Redesigning a minibinder against a Bacillus cereus group PqqD family protein

An arginine, long and positively charged, stands on one strand of this target site, among strands otherwise rich in hydrophobic side chains and flanked by helices. The target was a PqqD family protein from the Bacillus cereus group, possibly a single domain of it, and the binder was a 75-residue minibinder. All structures and outcomes here were computed, so each verdict reflects a predicted interface and no affinity was measured.

Target sequence: MIEKYQIASHLIMRENDAALFDSSTFQIMKFNPTGFNLLLYLQKKECSFDEYREFANAQGISEEDFSSFFKKCLNQGIILLSKE

Starting binder sequence: SKKPFFVRLTLNPSKNPELKQLKPILSQSSEDLSKEIMEILSKPEEKTVPDGEDPDKAILDSFSEDLKKLKKILQ

The two are predicted to dock like this:
């Protein structure tokens, strides 16, 4: 039982704009540099919550800020739990 | 120290009439889109943003230009 997380497959990354295009809603989500760096990490590999949290902490993101961002991405369907 | 966040930007339908035609094609999973479509959607052209111009508008305008390219490809 190892949880892994990934970016939702219908989202298209526009790296030069620090953005994701949501093809289901036709909206663009613009991230600040800190937030986009977190997405780039998930773009390269699926990771567990602990692995992702440790990466965020290494970038200088507080536990509270990471938790808020991660929950928002889950709630809005930007980040999804992968199957094992 | 730094707080990660994002905002949602919505395309203006009257400025992007291509959306109605493209929506069924673009609603697929990114893995199902052709390589040429994905190249356009994932690689916005580099443009210098003039001083004082709204960066959010520049992102929306860049995407609007890409929609026009897609329409030409799909004709």
């Amino acid at each position: 039982m190892i949880e892994k997380y990934q970016i939702a497959s219908h989202l298209i990354m526009r790296e030069n704009d620090a953005a994701l295009f949501d093809s289901s809603t036709f909206q663009i989500m613009k991230f600040n540099p800190t937030g986009f760096n977190l997405l780039l990490y998930l773009q390269k590999k699926e990771c567990s919550f602990d692995e992702y949290r440790e990466f965020a902490n290494a970038q200088g993101i507080s536990e509270e800020d990471f938790s808020s961002f991660f929950k928002k991405c889950l709630n809005q369907g930007i980040i999804l739990l992968s199957k094992e | 120290s730094k707080k990660p966040f994002f905002v949602r930007l919505t395309l203006n339908p009257s400025k992007n009439p291509e959306l109605k035609q493209l929506k069924p094609i673009l609603s697929q999973s990114s893995e199902d889109l052709s390589k040429e479509i994905m190249e356009i959607l994932s690689k916005p052209e580099e443009k210098t943003v003039p001083d004082g111009e709204d960066p959010d508008k520049a992102i929306l305008d860049s995407f609007s230009e890409d929609l026009k390219k897609l329409k030409k490809i799909l004709q």

In the starting model, the binder's strand paired with the target's through backbone hydrogen bonds, Val7 to target Lys30 and Leu9 to target Ile28. Binder Pro4 and Phe6 lay against largely hydrophobic patches. The binder's first helix covered target Phe26, its second touched target Ile12, and its third formed salt bridges from Asp56 to target Lys30 and from Asp66 to that arginine, target Arg14.

A script chose the changes, all in the binder. Each mutant was built from and compared with the best design so far, the incumbent.

I40W+D66N was predicted to destabilize the complex. Binder Asp66 had paired with target Arg14, whereas the neutral asparagine only grazed it, and Trp40 in the second helix found no lasting contact. Binder Ser62 picked up a hydrogen bond to the arginine. Losing the salt bridge was the likeliest cost, although the tryptophan may have contributed.

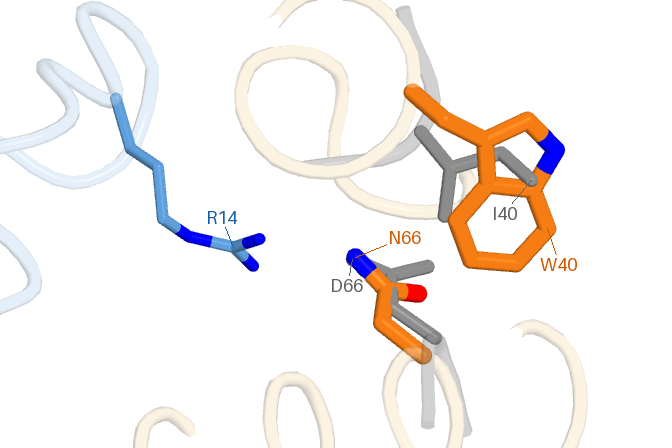
D66N and I40W near target Arg14, with old side chains in gray, new ones in orange and target residues in blue. These views use one predicted model apiece and draw its polar contacts as dashes; a bond that most other predictions lack is treated as absent in the text.

With K3S+R8K, predicted affinity was essentially unchanged. In the binder's opening loop, Ser3 kept the backbone hydrogen bond to target Asn32 and hydrogen-bonded to target Asp65, where lysine had packed. On the strand, Lys8 retained the arginine's contacts with target Met29 and Gln76, while both it and binder Thr10 lost their bonds to target Gln27. Those bonds appeared dispensable, and the incumbent stayed.

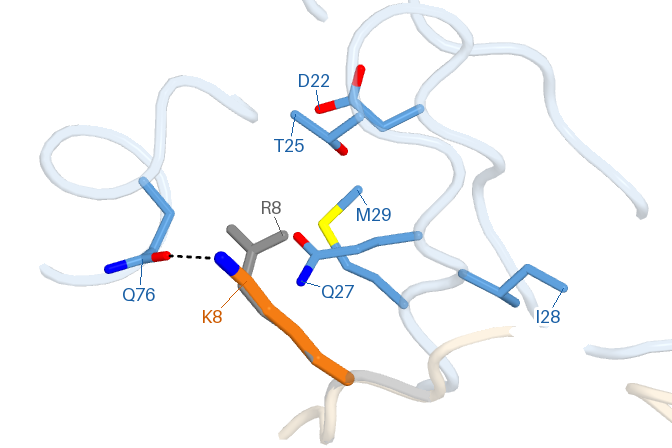
R8K beside target Gln27, Met29 and Gln76.

Predicted affinity fell sharply for F5S+V7M+S42Y+S62D. The mutant could not be placed reliably, leaving only the old contacts to reason from. Binder Phe5 had rested on target Asn32 and Val7 had paired with target Lys30, while both serines lay at the fringe near target Arg14. Removing the ring and a strand-favoring valine may have loosened the pairing, but no single change could be blamed.

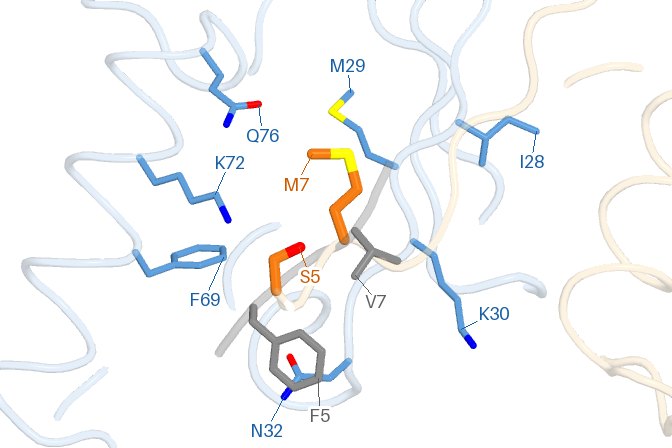
V7M and F5S laid onto the incumbent's pose, near target Lys30, Asn32 and Phe69.

P4Q+L9T+M38G+D56V also ranked far lower, with no dependable model of the complex. Binder Pro4 had nestled against target Thr34, Leu38, Ile61 and Phe69, a mostly greasy patch that would offer glutamine little. The other changes made the strand more polar, removed the methionine on target Ile12 and deleted the charge facing target Lys30. Any of these could have mattered.

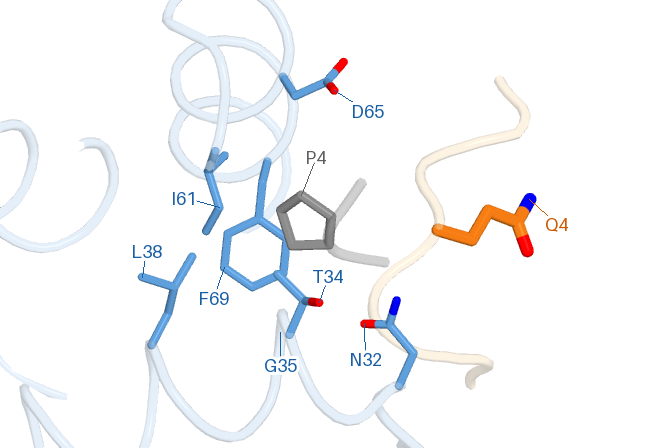
P4Q laid onto the incumbent's pose, among target Thr34, Leu38, Ile61 and Phe69.

L26E+D66L was predicted to destabilize the complex severely. No trustworthy pose emerged. Binder Leu26 in the first helix had lain against the ring of target Phe26, and binder Asp66 had countered the charge of target Arg14. The mutant put a charge at the hydrophobic contact and a hydrocarbon at the charged one, plausibly a mismatch at both.

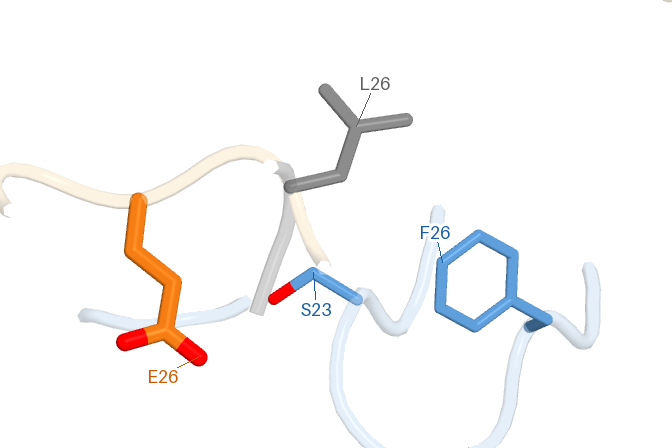
L26E laid onto the incumbent's pose, beside target Ser23 and Phe26.

For L9A+S42Q, predicted affinity was lower. Binder Ala9 kept its backbone bond to target Ile28, and Gln42 stayed as peripheral as the serine had been, near target Ile12 and Arg14. Elsewhere, binder Leu11 gained a backbone bond to target Phe26, but the salt bridge from binder Asp56 to target Lys30 disappeared. Alanine may have supported the strand less well, though the contacts at the changed positions did not explain the drop.

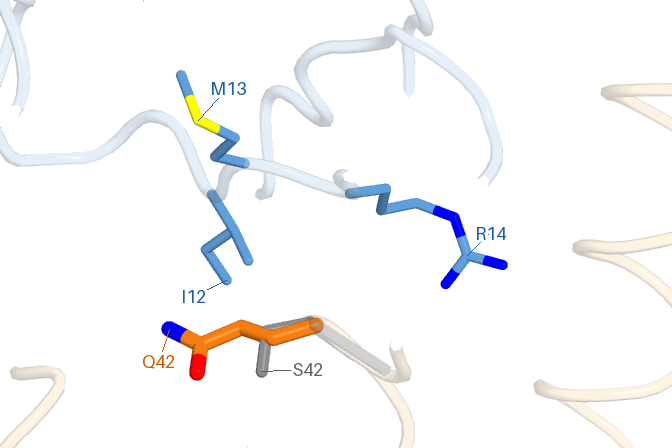
S42Q near target Ile12, Met13 and Arg14.

S30L+F63W ranked lower. Binder Ser30, in a loop, had hydrogen-bonded to the backbone of target Ser9, and leucine exchanged this for packing on target His10 and Ile12. Binder Trp63 touched target Arg14, Phe21 and Ile28, just as phenylalanine had. Farther off, binder Lys3 let go of target Asn32 and Asp65, suggesting that the added bulk altered how the binder sat.

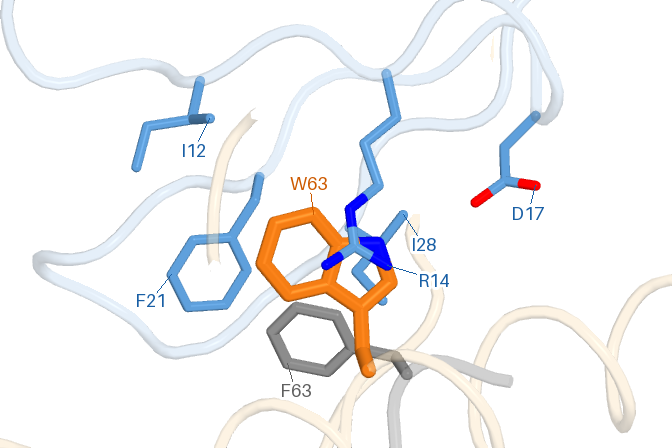
F63W against target Arg14, Phe21 and Ile28.

V7I+R8K+T10K+L26F left predicted affinity about level. Binder Ile7 preserved the strand pairing and added packing on target Lys30. Binder Lys8 held only target Gln76, and Lys10 gave up the threonine's bond to target Gln27. The new ring at binder position 26 lay on target Phe21 and Ser23 instead of target Phe26. Gains and losses seemed to cancel, and nothing was carried forward.

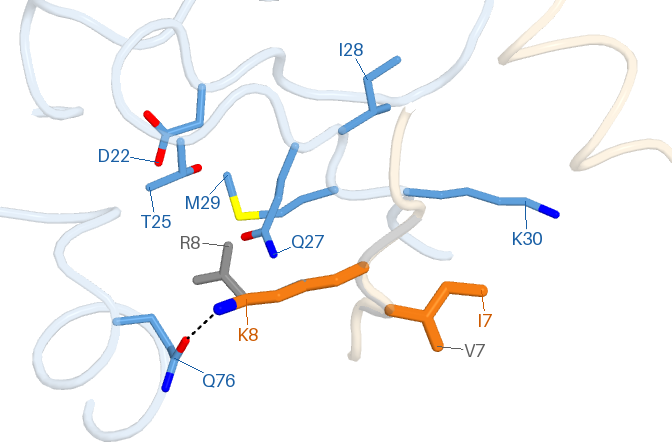
R8K and V7I along target Gln27, Ile28, Met29 and Lys30.

A large fall in predicted affinity followed F5Y+L9I+Q28W+S62M. Binder Tyr5 and Ile9 kept their predecessors' contacts with target Asn32 and Ile28, while Trp28 and Met62, replacing small or polar fringe residues, gained no firm hold. The pose shifted, separating binder Leu41 and Pro44 from target Arg14 and breaking the salt bridge to target Lys30. The larger helix side chains may have forced that movement.

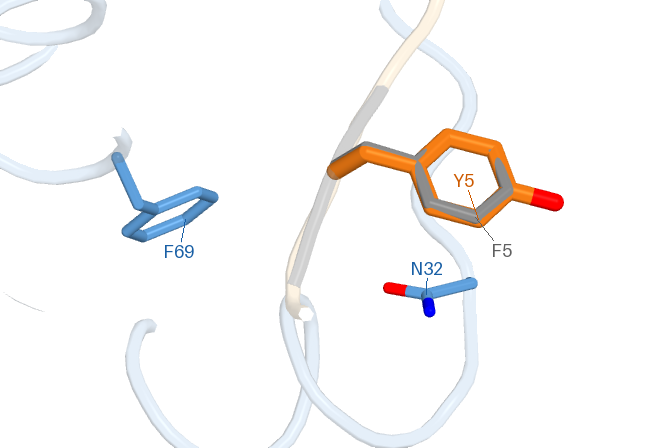
F5Y beside target Asn32 and Phe69.

P4A+E46N ranked about even with the incumbent, which stayed. Binder Ala4 still touched target Thr34 and Phe69 but no longer reached target Leu38 or Ile61. In another binder loop, Asn46 hydrogen-bonded to target Asn16, which glutamate had only skimmed. Binder Ser1 also bonded to target Ser62 and Asp65. These polar gains may have offset the thinner packing.

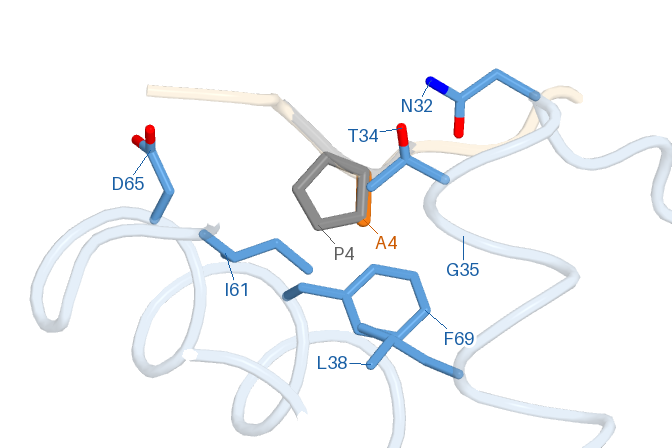
P4A facing target Thr34, Leu38, Ile61 and Phe69.

Predicted affinity fell with P4L+L22V+Q28K+L60F. Binder Leu4 covered the same patch as proline, and Lys28 remained marginal near target Ser23. Binder Val22 and Phe60 lost the faint contacts that the leucines had made with target Phe26 and Ile28, respectively. Since binder Lys3 even gained a salt bridge to target Asp65, the contacts gave no clear reason for the decline.

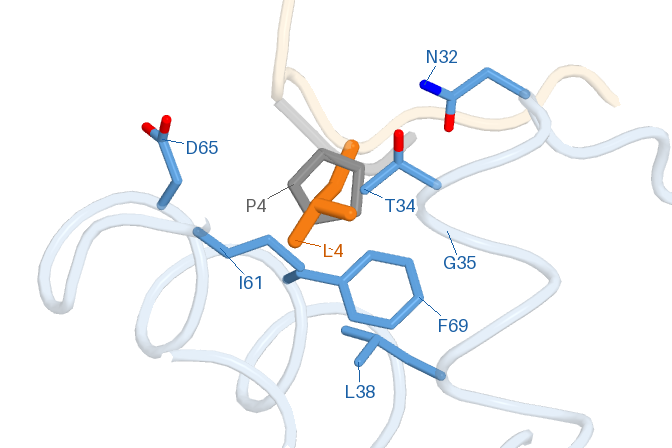
P4L among target Thr34, Leu38, Ile61 and Phe69.

P4L+R8Y made no appreciable difference to predicted affinity. Binder Leu4 again filled the proline's patch, now also touching target Asp65. Binder Tyr8 lay over target Gln27 and Met29 and kept a hydrogen bond to target Gln76, so this position did not seem to need a positive charge. The result also made P4L a less likely cause of the preceding decline. The incumbent was retained.

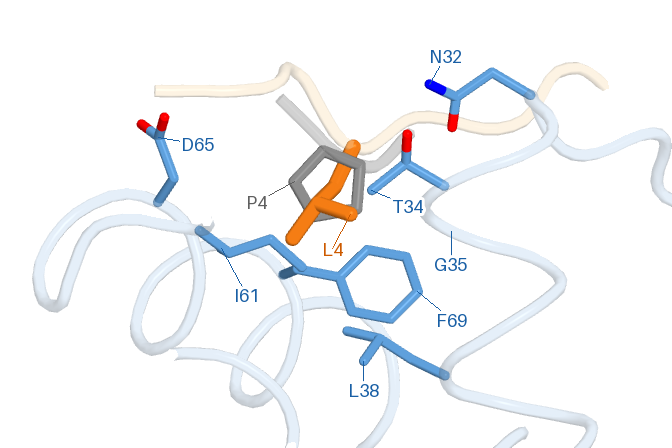
P4L near target Thr34, Ile61, Asp65 and Phe69.

F6Q+R8L+M38R+L41T ranked far lower, and its position on the target was unresolved. Binder Phe6 had sat among target Met29, Phe31, Lys72, Gln76 and Ile78, where glutamine would replace a broad nonpolar face with an amide. Binder Leu8 could not reproduce the arginine's hydrogen bonds, and both second-helix residues on target Ile12 became more polar. Losing the ring was a plausible cause, though it was not tested alone.

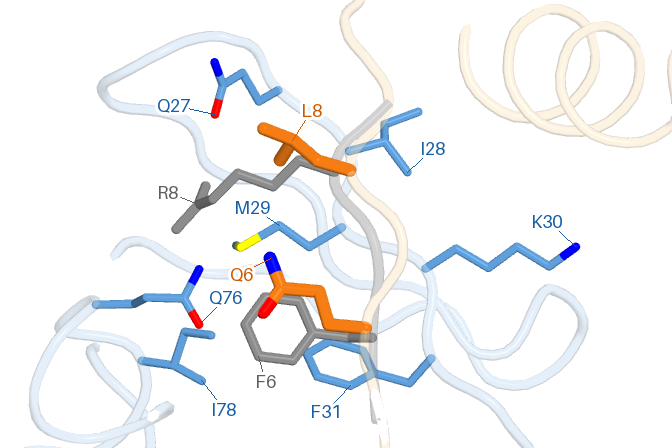
F6Q and R8L laid onto the incumbent's pose, near target Met29, Phe31, Gln76 and Ile78.

V7I+R8K+M38R+L67F was predicted to stabilize the complex and became the incumbent. In the binder's third helix, Leu67 had made no lasting target contact, but Phe67 reached target Phe21 and Phe26, joining an aromatic cluster. Binder Arg38 kept the methionine's packing on target Ile12 and added a hydrogen bond to the backbone of target Ser9. Binder Ile7 held the strand pairing, Lys8 held target Gln76, and Leu9 now packed on target Ile28 and Lys30. Because V7I+R8K had appeared in a neutral mutant, the other changes were the likelier source of the gain, but neither was isolated.

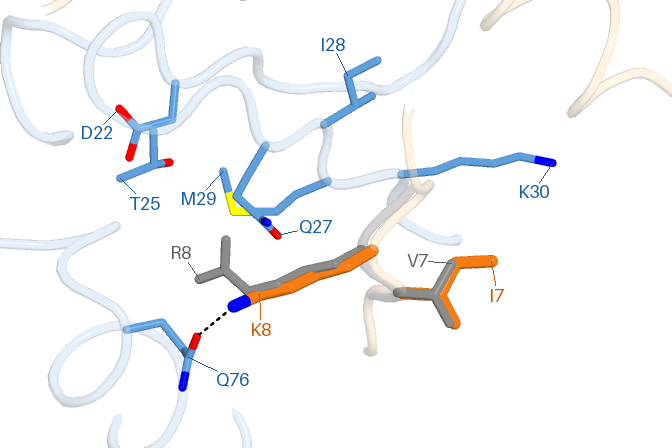
R8K and V7I beside target Gln27, Met29, Lys30 and Gln76.

For I7A+K8A+D56G+F67K, predicted affinity was much lower. Binder Ala7 still paired with the backbone of target Lys30, but Ala8 merely touched target Gln27 in place of the bond to target Gln76. Binder Gly56 lost the salt bridge, and Lys67 lost the contact with the target's aromatic rings. Intact backbone pairing was apparently not enough once so much side-chain support was removed.

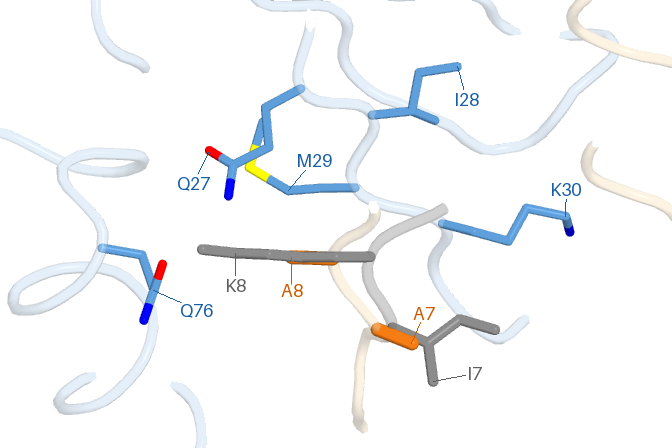
K8A and I7A along target Gln27, Ile28, Lys30 and Gln76.

P4L+F6I+D56S+I59M was predicted to destabilize the complex. Binder Ile6 kept target Met29, Phe31 and Lys72 and gained target Phe69, but fell short of target Gln76 and Ile78. Binder Ser56 could not replace the salt bridge to target Lys30. Binder Leu4 kept the proline's contacts, and Met59 added target Ile28 to the isoleucine's. The missing ring and charge were therefore the leading suspects.

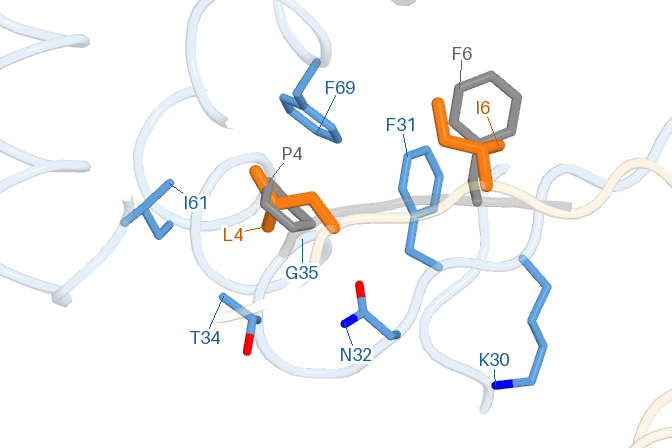
F6I and P4L near target Phe31, Thr34, Ile61 and Phe69.

Predicted affinity rose with L22V+S27I, and both first-helix changes were carried forward. Binder Ser27 had only brushed target Ser23 and Ser24, whereas isoleucine packed on target Ser24 and Phe26. Binder Leu26 also reached target Phe21. Val22 lost the leucine's faint touch on target Phe26 and had occurred in a lower-ranked mutant, so the isoleucine's nonpolar cover was the more probable benefit, although it was not tried alone.

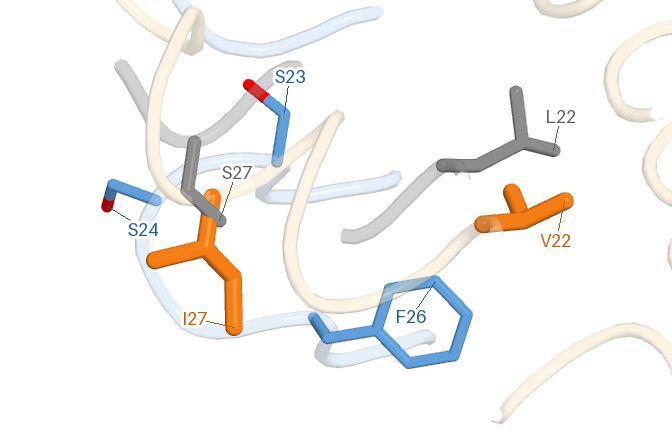
S27I and L22V beside target Ser23, Ser24 and Phe26.

P4E+F6L+K8Q+F63T produced a steep fall in predicted affinity and no credible pose. It placed a charge at binder position 4, facing target Leu38, Ile61 and Phe69, and replaced the lysine bonded to target Gln76. It also removed the binder's rings at position 6, by target Met29 and Phe31, and position 63, by target Phe21 and Ile28. Weakening several hydrophobic contacts together probably explained the loss.

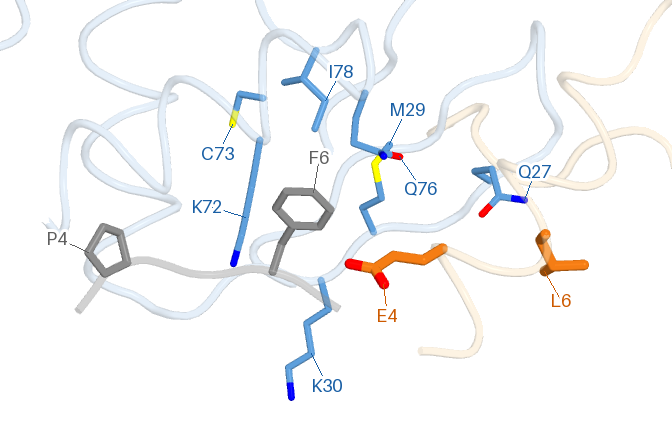
F6L and P4E laid onto the incumbent's pose, with target Met29, Lys72, Gln76 and Ile78.

The best design overall carried V7I+R8K+L22V+S27I+M38R+L67F. It ranked far higher than the start, and its interface was predicted with confidence. Binder Phe67 and Ile27 both lay on target Phe26 in that model, while Arg38 no longer showed a steady target contact.

Final binder sequence: SKKPFFIKLTLNPSKNPELKQVKPILIQSSEDLSKEIREILSKPEEKTVPDGEDPDKAILDSFSEDFKKLKKILQ

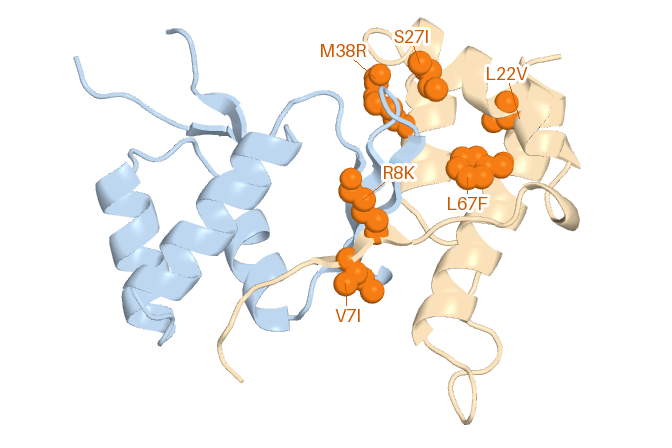
The final complex, with the target in pale blue, the binder in pale orange and side chains that differ from the start as orange spheres.

The predictions favor a binder whose strand pairs with the target's from Ile28 to Asn32, with substantial nonpolar side chains at binder positions 7 and 9. They favor phenylalanine at position 6, against target Met29 and Phe31, and a nonpolar residue at position 4, where proline, leucine and alanine all appeared in mutants that held their rank. Position 8 accepted arginine, lysine or tyrosine, each able to hydrogen-bond to target Gln76.

They also favor hydrophobic cover over target Phe21 and Phe26, supplied here by binder Leu26, Ile27, Phe63 and Phe67, with Leu41 on target Ile12. Binder Asp56 and Asp66 should stay opposite target Lys30 and Arg14, since every mutant that replaced either ranked lower. The predictions argue against polar or charged residues at binder positions 4, 6, 26, 63 and 67, and against added bulk that finds no target surface to rest on. Because every mutant combined changes, these preferences remain inferences from the modelled complexes.